Tuning a minibinder against a bacterial ArsR-type protein

The target is a bacterial HTH arsR-type domain-containing protein.

Target sequence: MVEQNNEEQLDHIFHALADPTRREMVRMIAAREMTVSELAEPFDMSLAAASKHIKVLERSGLLDRSIQGRTHTCRLNPGVMSRALEWLQFYERFWTRQFDVLERELNKAKKEEH

Starting binder: SRRPSRRERREAAKNIGEAARRANAYAARAFRRLRRAFADGRGSLDDLIRRVRRTRRKVRSVFSMLIEALRDLLRGQ

Predicted complex (target, then binder):
């Protein structure tokens, strides 16, 4: 399978992380694997509502679900989370460089005005 | 602002996904506007240098805030 530079996957990841409930769920499964019931428990919402959040995380790739019988276990996909962090770090460096270059061009032009 | 405040970090954490998408678009638009102004000879070079420095700080601050928010998620903080 050809690996994609996945602007689409990154959009899904950042959409998933836009919601504070989903961010807390990510924090929970970053600490340990959990069943769907365990993950839903701390939130004041129905299991159906919690399952909708879990499904968004799963579609983004942030949450992997493993099924053994009737038990659904949720774990963090650390590779997917790393890709999101790498994207932010890449563009932080990229834009810093772009503005640095522009500043150098402006300073050079100012020096030549003398 | 050079570093995000605690208030700014909390606000970014509320909307991290939308903020991430918008931060890159903002940087690209801001960069294009400044480069165009330089190419067109608009404004003094001193003013453009100050604007570039200010904009670089803002862009770096937004990305730094998002990076730290994401790292906090991974560390459970």
């Amino acid at each position: 399978m050809v690996e994609q530079n996945n602007e689409e996957q990154l959009d899904h990841i950042f959409h998933a992380l836009a919601d504070p409930t989903r961010r807390e769920m990510v924090r929970m499964i970053a600490a340990r694997e959990m069943t769907v019931s365990e993950l839903a428990e701390p939130f004041d919402m129905s299991l159906a509502a919690a399952s909708k959040h879990i499904k968004v995380l799963e579609r983004s790739g942030l949450l992997d679900r493993s099924i053994q019988g009737r038990t659904h276990t949720c774990r963090l996909n650390p590779g997917v989370m790393s890709r999101a962090l790498e994207w932010l770090q890449f563009y932080e460096r990229f834009w810093t460089r772009q503005f640095d270059v522009l500043e150098r061009e402006l300073n050079k032009a100012k020096k030549e005005e003398h | 602002s050079r570093r995000p405040s605690r208030r700014e970090r909390r606000e970014a954490a509320k909307n991290i996904g939308e903020a991430a998408r918008r931060a890159n678009a903002y940087a690209a638009r801001a960069f294009r506007r400044l480069r165009r102004a330089f190419a067109d000879g608009r404004g003094s070079l001193d003013d453009l240098i100050r604007r570039v420095r200010r904009t670089r700080r803002k862009v770096r601050s937004v990305f730094s805030m998002l990076i730290e928010a994401l790292r906090d998620l991974l560390r459970g903080q």

Every structure and binding outcome here comes from prediction, and none has been measured.

The first step applies N15G/V59T to the starting design, our initial baseline. The binder's Asn15 only grazes target Ala18 and Arg23, while its Val59 rests against target Trp95 and Phe99. The pair is predicted to be neutral, so the baseline stays. Gly15 remains peripheral, and Thr59 keeps Trp95 but lets go of Phe99. Threonine has much the same branched shape as valine, which may be why it is tolerated.

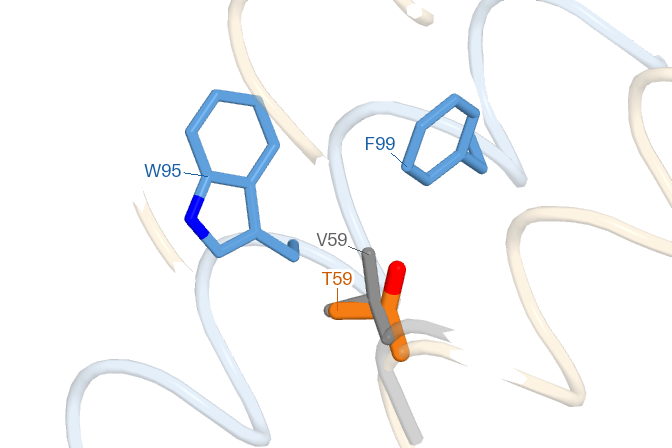
V59T beside target Trp95 and Phe99, with the old side chain in gray, the new one in orange and target residues in blue. Only one of the repeated predictions is pictured each time, with dashes for its possible hydrogen bonds; the description keeps to bonds found in a majority of the models.

Next comes E18K/I49T. The binder's Glu18 brushes target Phe14 and Ala18, and its Ile49 sits against target Leu106 and Asn107. Predicted binding is about the same, and neither substitution is kept. Lys18 hardly reaches the target and Thr49 makes only glancing contacts, suggesting that close packing at position 49 is dispensable.

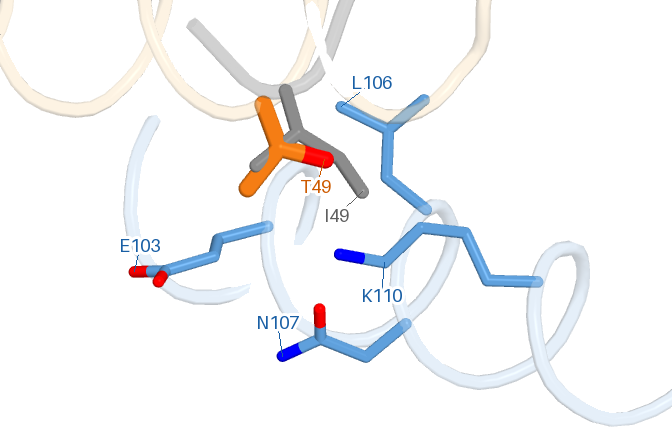
I49T with target Glu103, Leu106, Asn107 and Lys110.

In K14A/R75N, the binder gives up Lys14, whose backbone hydrogen-bonds to target Arg23, and Arg75, which has no lasting target partner. The model finds the change neutral, and it is set aside. Ala14 makes the same bond, which needs no particular side chain, and Asn75 likewise finds no regular partner.

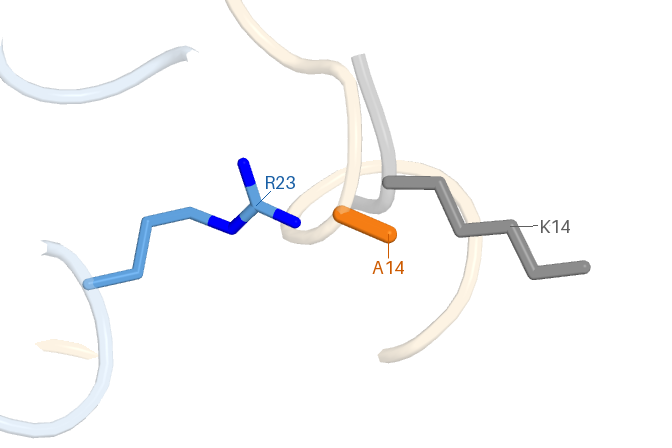
K14A with target Arg23.

Step four is L48F/R56K. Binder Leu48 touches target Leu106, while binder Arg56 lies along target Phe99 and forms salt bridges with Asp100 and Glu103. There is no predicted gain or loss, and the baseline holds. Phe48 still meets Leu106, and Lys56 keeps the ring contact and the salt bridges. Each substitution preserves what probably matters, a hydrophobic surface at 48 and a long, positive side chain at 56.

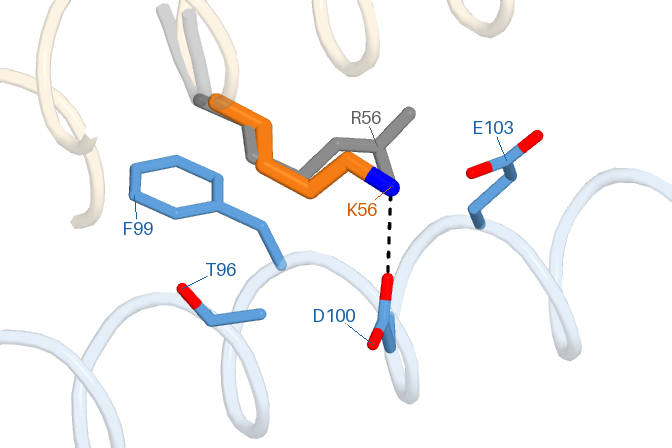
R56K with target Thr96, Phe99, Asp100 and Glu103.

R10E/V59T changes the binder's Arg10, which has no stable target contact, and revisits its Val59, next to target Trp95 and Phe99. This is predicted to be beneficial and becomes the baseline. Glu10 forms salt bridges with target Arg23 and Arg27, while Thr59 again keeps only Trp95. Binder Ile16 also shifts from target Leu17 to Phe14 and Leu88. Since V59T was part of a neutral pair earlier, the likelier cause is the new acid facing a positive patch, though R10E is not tested alone.

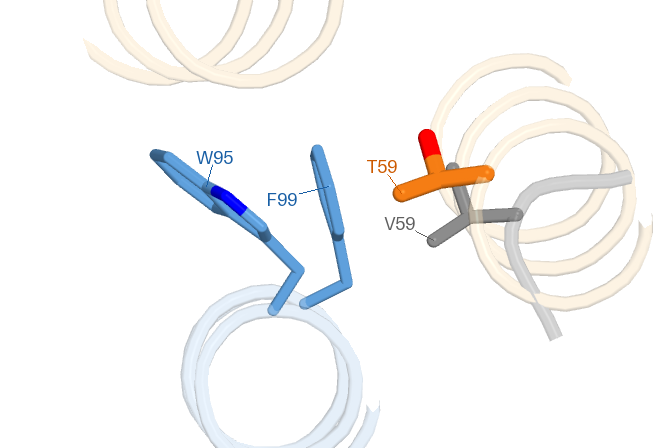
V59T with target Trp95 and Phe99.

On that background comes L34F/L74A. Binder Leu34 only skims target Phe99 and Leu102, and binder Leu74 leans on target Met81. The result is a predicted gain, and both substitutions are carried forward. Phe34 settles against Phe99 and Leu102, and Ala74 still reaches Met81. Target Arg27 loses its salt bridge to binder Glu10 but gains a backbone hydrogen bond from binder Gln77. The larger ring plausibly fills a hydrophobic gap, but its effect cannot be separated from that of the alanine.

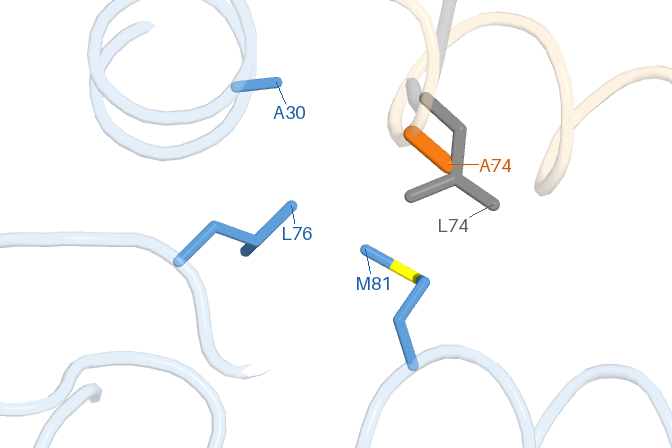
L74A with target Ala30, Leu76 and Met81.

Step seven tries F31I/Q77N. The binder's Phe31 spans target Trp95, Gln98, Phe99 and Leu102, and its Gln77 makes that backbone bond to target Arg27. The pair is predicted to be neutral and is not adopted. Ile31 loses Leu102 but holds the rest, and Asn77 preserves the bond. A smaller hydrophobic residue seems to cover enough of this patch.

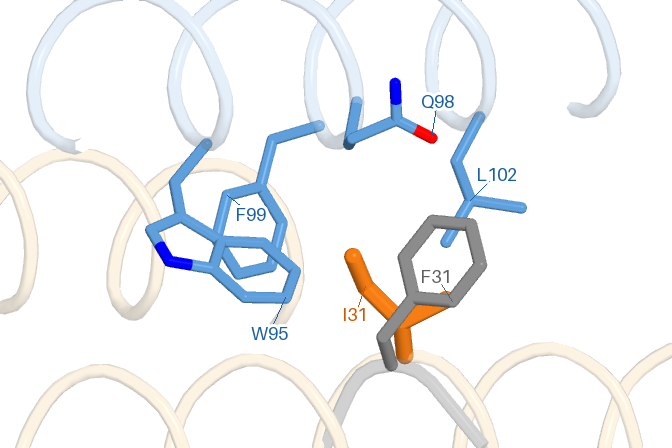
F31I with target Trp95, Gln98, Phe99 and Leu102.

T59V/G76Q restores valine at binder position 59, where threonine touches target Trp95, and replaces binder Gly76, a loop residue lightly touching target Arg27 and Ala30. The predicted loss is large, and the baseline stands. Val59 still meets Trp95, but Gln76 now presses against target Ala31, and binder Gln77 loses its bond to Arg27. Valine was acceptable earlier, so suspicion falls on G76Q. The binder's tail may need glycine's small size or backbone freedom.

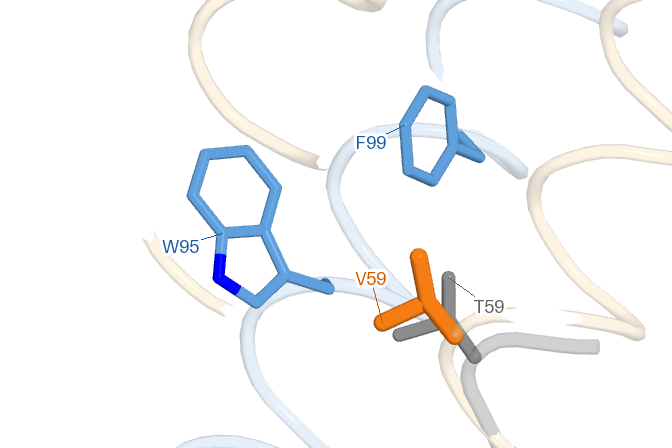
T59V with target Trp95 and Phe99.

F31I/L45P again replaces the binder ring that covers target Trp95, Gln98, Phe99 and Leu102, along with binder Leu45, which contacts target Ala109, Lys110 and Glu113. By the model, this design is about as likely to bind, and it is not kept. Ile31 behaves as before, and Pro45 retains only Lys110. Position 45 lies near the start of the binder's third helix and at the edge of the interface, where proline is probably easier to accommodate.

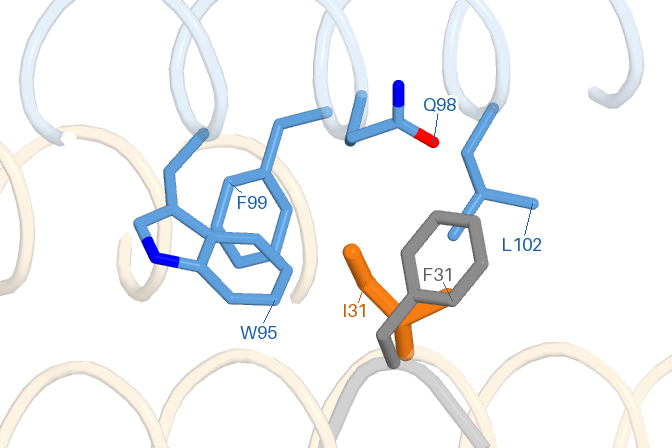
F31I beside target Trp95, Gln98, Phe99 and Leu102.

Step ten is L45P/F63V. Binder Leu45 touches target Ala109, Lys110 and Glu113, while binder Phe63 nestles among target Leu88, Tyr91 and Glu92. The pair is predicted to be strongly deleterious and is dropped. Pro45 again holds only Lys110, Val63 reaches only Glu92, and binder Ile16 comes away from Leu88. Because L45P was tolerated in the previous step, F63V is the probable cause, with valine apparently too short to fill the ring's space.

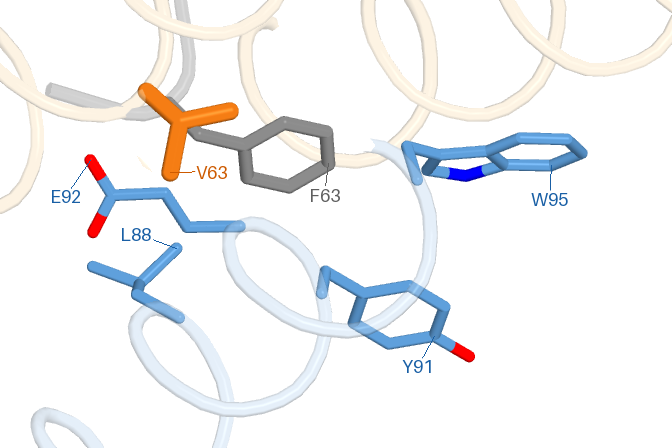
F63V with target Leu88, Tyr91, Glu92 and Trp95.

F31L/R53L alters binder Phe31, on the target patch running from Trp95 to Leu102, and binder Arg53, which forms a salt bridge with target Glu103. The prediction is neutral, leaving the baseline in place. Leu31 keeps Gln98 and Phe99, and Leu53 touches Glu103 without a charge pair. That salt bridge seems expendable, perhaps because binder Arg56 pairs with the same glutamate.

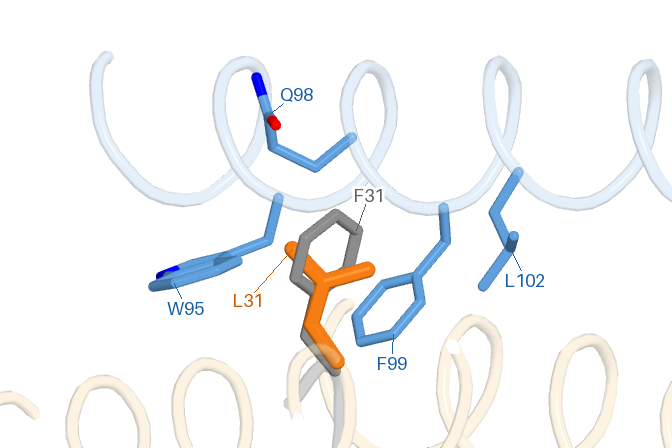
F31L with target Trp95, Gln98, Phe99 and Leu102.

With T55S/R75N, the binder residues replaced are Thr55, against target Phe99, and Arg75, now just within reach of target Ala30. Predicted binding hardly moves, and the pair is set aside. Ser55 and Asn75 reproduce those contacts, so neither the threonine's methyl group nor the arginine's charge appears to contribute much.

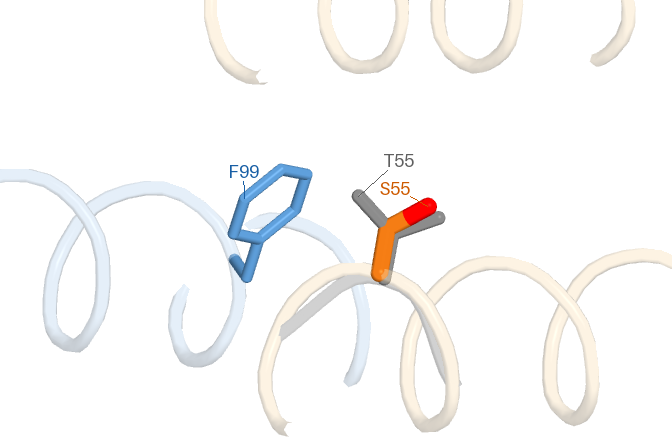
T55S with target Phe99.

Step thirteen makes I49E/L73R. Binder Ile49 lies against target Leu106 and Asn107, and binder Leu73 against target Leu17, Arg23 and Arg27. By the model, the variant is far less likely to bind, and it is discarded. Glu49 gains a salt bridge with target Lys110 but sits near the negative Glu103. Arg73 loses Leu17 and Arg27 and brings its charge close to Arg23. Both substitutions trade hydrophobic packing for a like-charged neighbor, so either or both could be responsible.

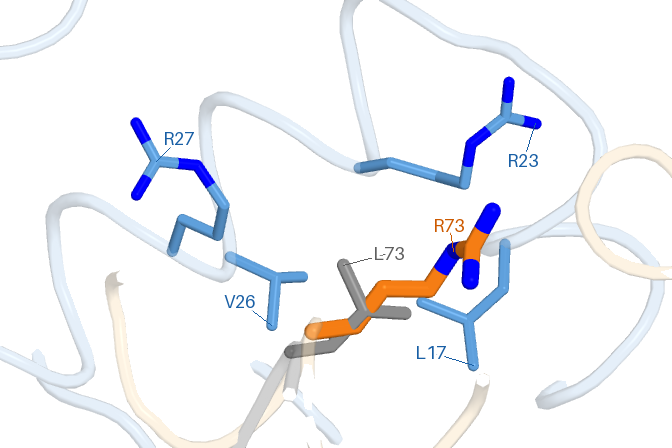
L73R with target Leu17, Arg23, Val26 and Arg27.

A20Y/A28E enlarges two binder alanines, Ala20 beside target Trp87 and Ala28 beside target Trp95. It is predicted to be neutral and is not carried forward. Glu28 stays on Trp95, while Tyr20 contacts target Phe14, Trp87, Leu88 and Tyr91 and hydrogen-bonds to Trp87. However, binder Ile16, Phe63 and Leu66 all lose Leu88. The tyrosine may simply displace packing that its neighbors already supplied.

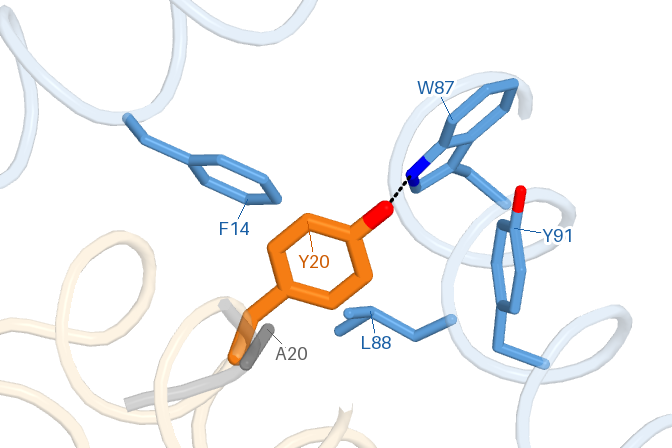
A20Y with target Phe14, Trp87, Leu88 and Tyr91.

In R35D/L66F, the starting points are binder Arg35, which touches target Leu102 and pairs with Glu105, and binder Leu66, which rests on target Leu88. The outcome is a large predicted loss, so the baseline is retained. Asp35 puts a negative charge near Glu105, and binder Phe34 loses Leu102. Phe66 keeps Leu88, although binder Ile16 no longer reaches it. Turning attraction into repulsion is the simplest explanation, but crowding by the new ring may contribute.

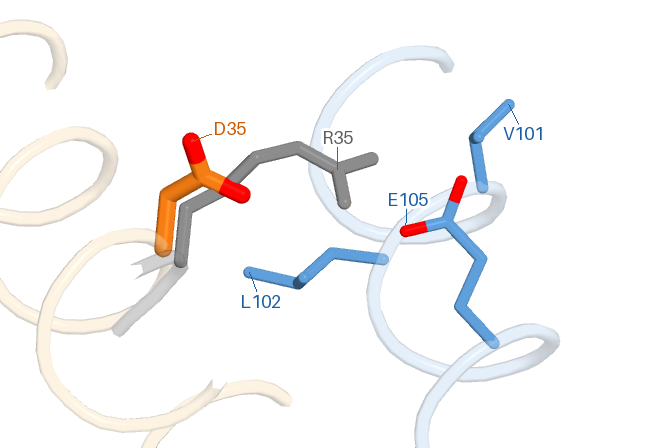
R35D with target Val101, Leu102 and Glu105.

R21P/F31V replaces binder Arg21, in faint contact with target Asp11, and binder Phe31, over target Trp95, Gln98, Phe99 and Leu102. The model sees little difference, and the baseline is unchanged. Pro21 meets target Phe14, and Val31 keeps Trp95 and Phe99, in line with the earlier tolerance at 31. Proline within a helix is usually costly, and the contacts do not clearly explain why it passes here.

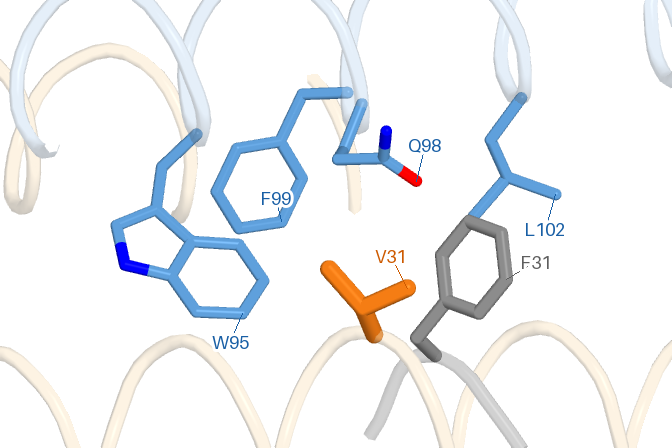
F31V with target Trp95, Gln98, Phe99 and Leu102.

Step seventeen is I67N/A74V. Binder Ile67 fits among target Leu85, Leu88, Gln89 and Glu92, and binder Ala74 touches target Met81. The pair is predicted to be strongly deleterious and is rejected. Asn67 exchanges its packing for a hydrogen bond to the backbone of Leu85, while Val74 still meets Met81, as leucine and alanine both did. The likelier problem is therefore the polar amide at 67, on a largely hydrophobic surface.

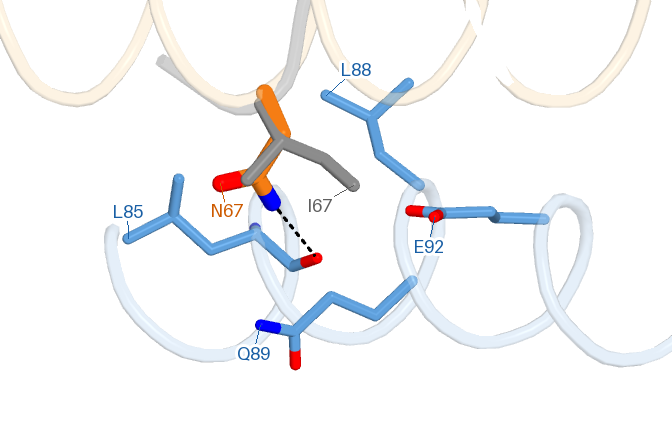
I67N with target Leu85, Leu88, Gln89 and Glu92.

The best design overall is the baseline from step six, carrying R10E/L34F/V59T/L74A. By the model, it is far more likely to bind than the start, and its interface is predicted with confidence.

Final binder: SRRPSRREREEAAKNIGEAARRANAYAARAFRRFRRAFADGRGSLDDLIRRVRRTRRKTRSVFSMLIEALRDLARGQ

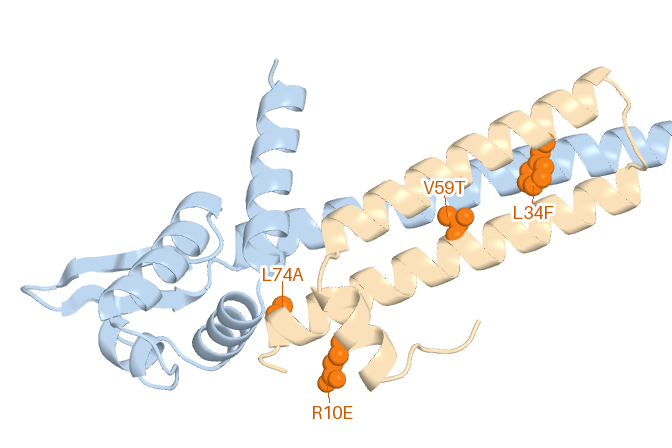
The final complex, with the target in pale blue, the binder in pale orange and the side chains that differ from the start as orange spheres.

The predictions favor a binder whose second and third helices cover the target's long hydrophobic stripe from Met81 to Leu106. Around target Leu88, they favor a large ring at binder position 63 and a hydrophobic residue such as isoleucine at 67. Around target Trp95, Phe99 and Leu102, the best design has phenylalanine at 34, while position 31 accepts phenylalanine, isoleucine, leucine or valine. Since substitutions came in pairs, these preferences are inferences.

Alongside the stripe, the predictions favor complementary charges: a positive residue at binder position 35 for target Glu105, and arginine or lysine at 56 for target Asp100 and Glu103. An acid at 10, near target Arg23 and Arg27, accompanies a predicted gain, though its salt bridges are not a steady part of the final interface. Toward the binder's tail, leucine at 73 and glycine at 76 look worth keeping, whereas positions 45, 53, 55 and 75 allow some freedom. The changes to avoid, by the model, are placing like charges together, shrinking the ring at 63, making 67 polar and adding bulk at 76.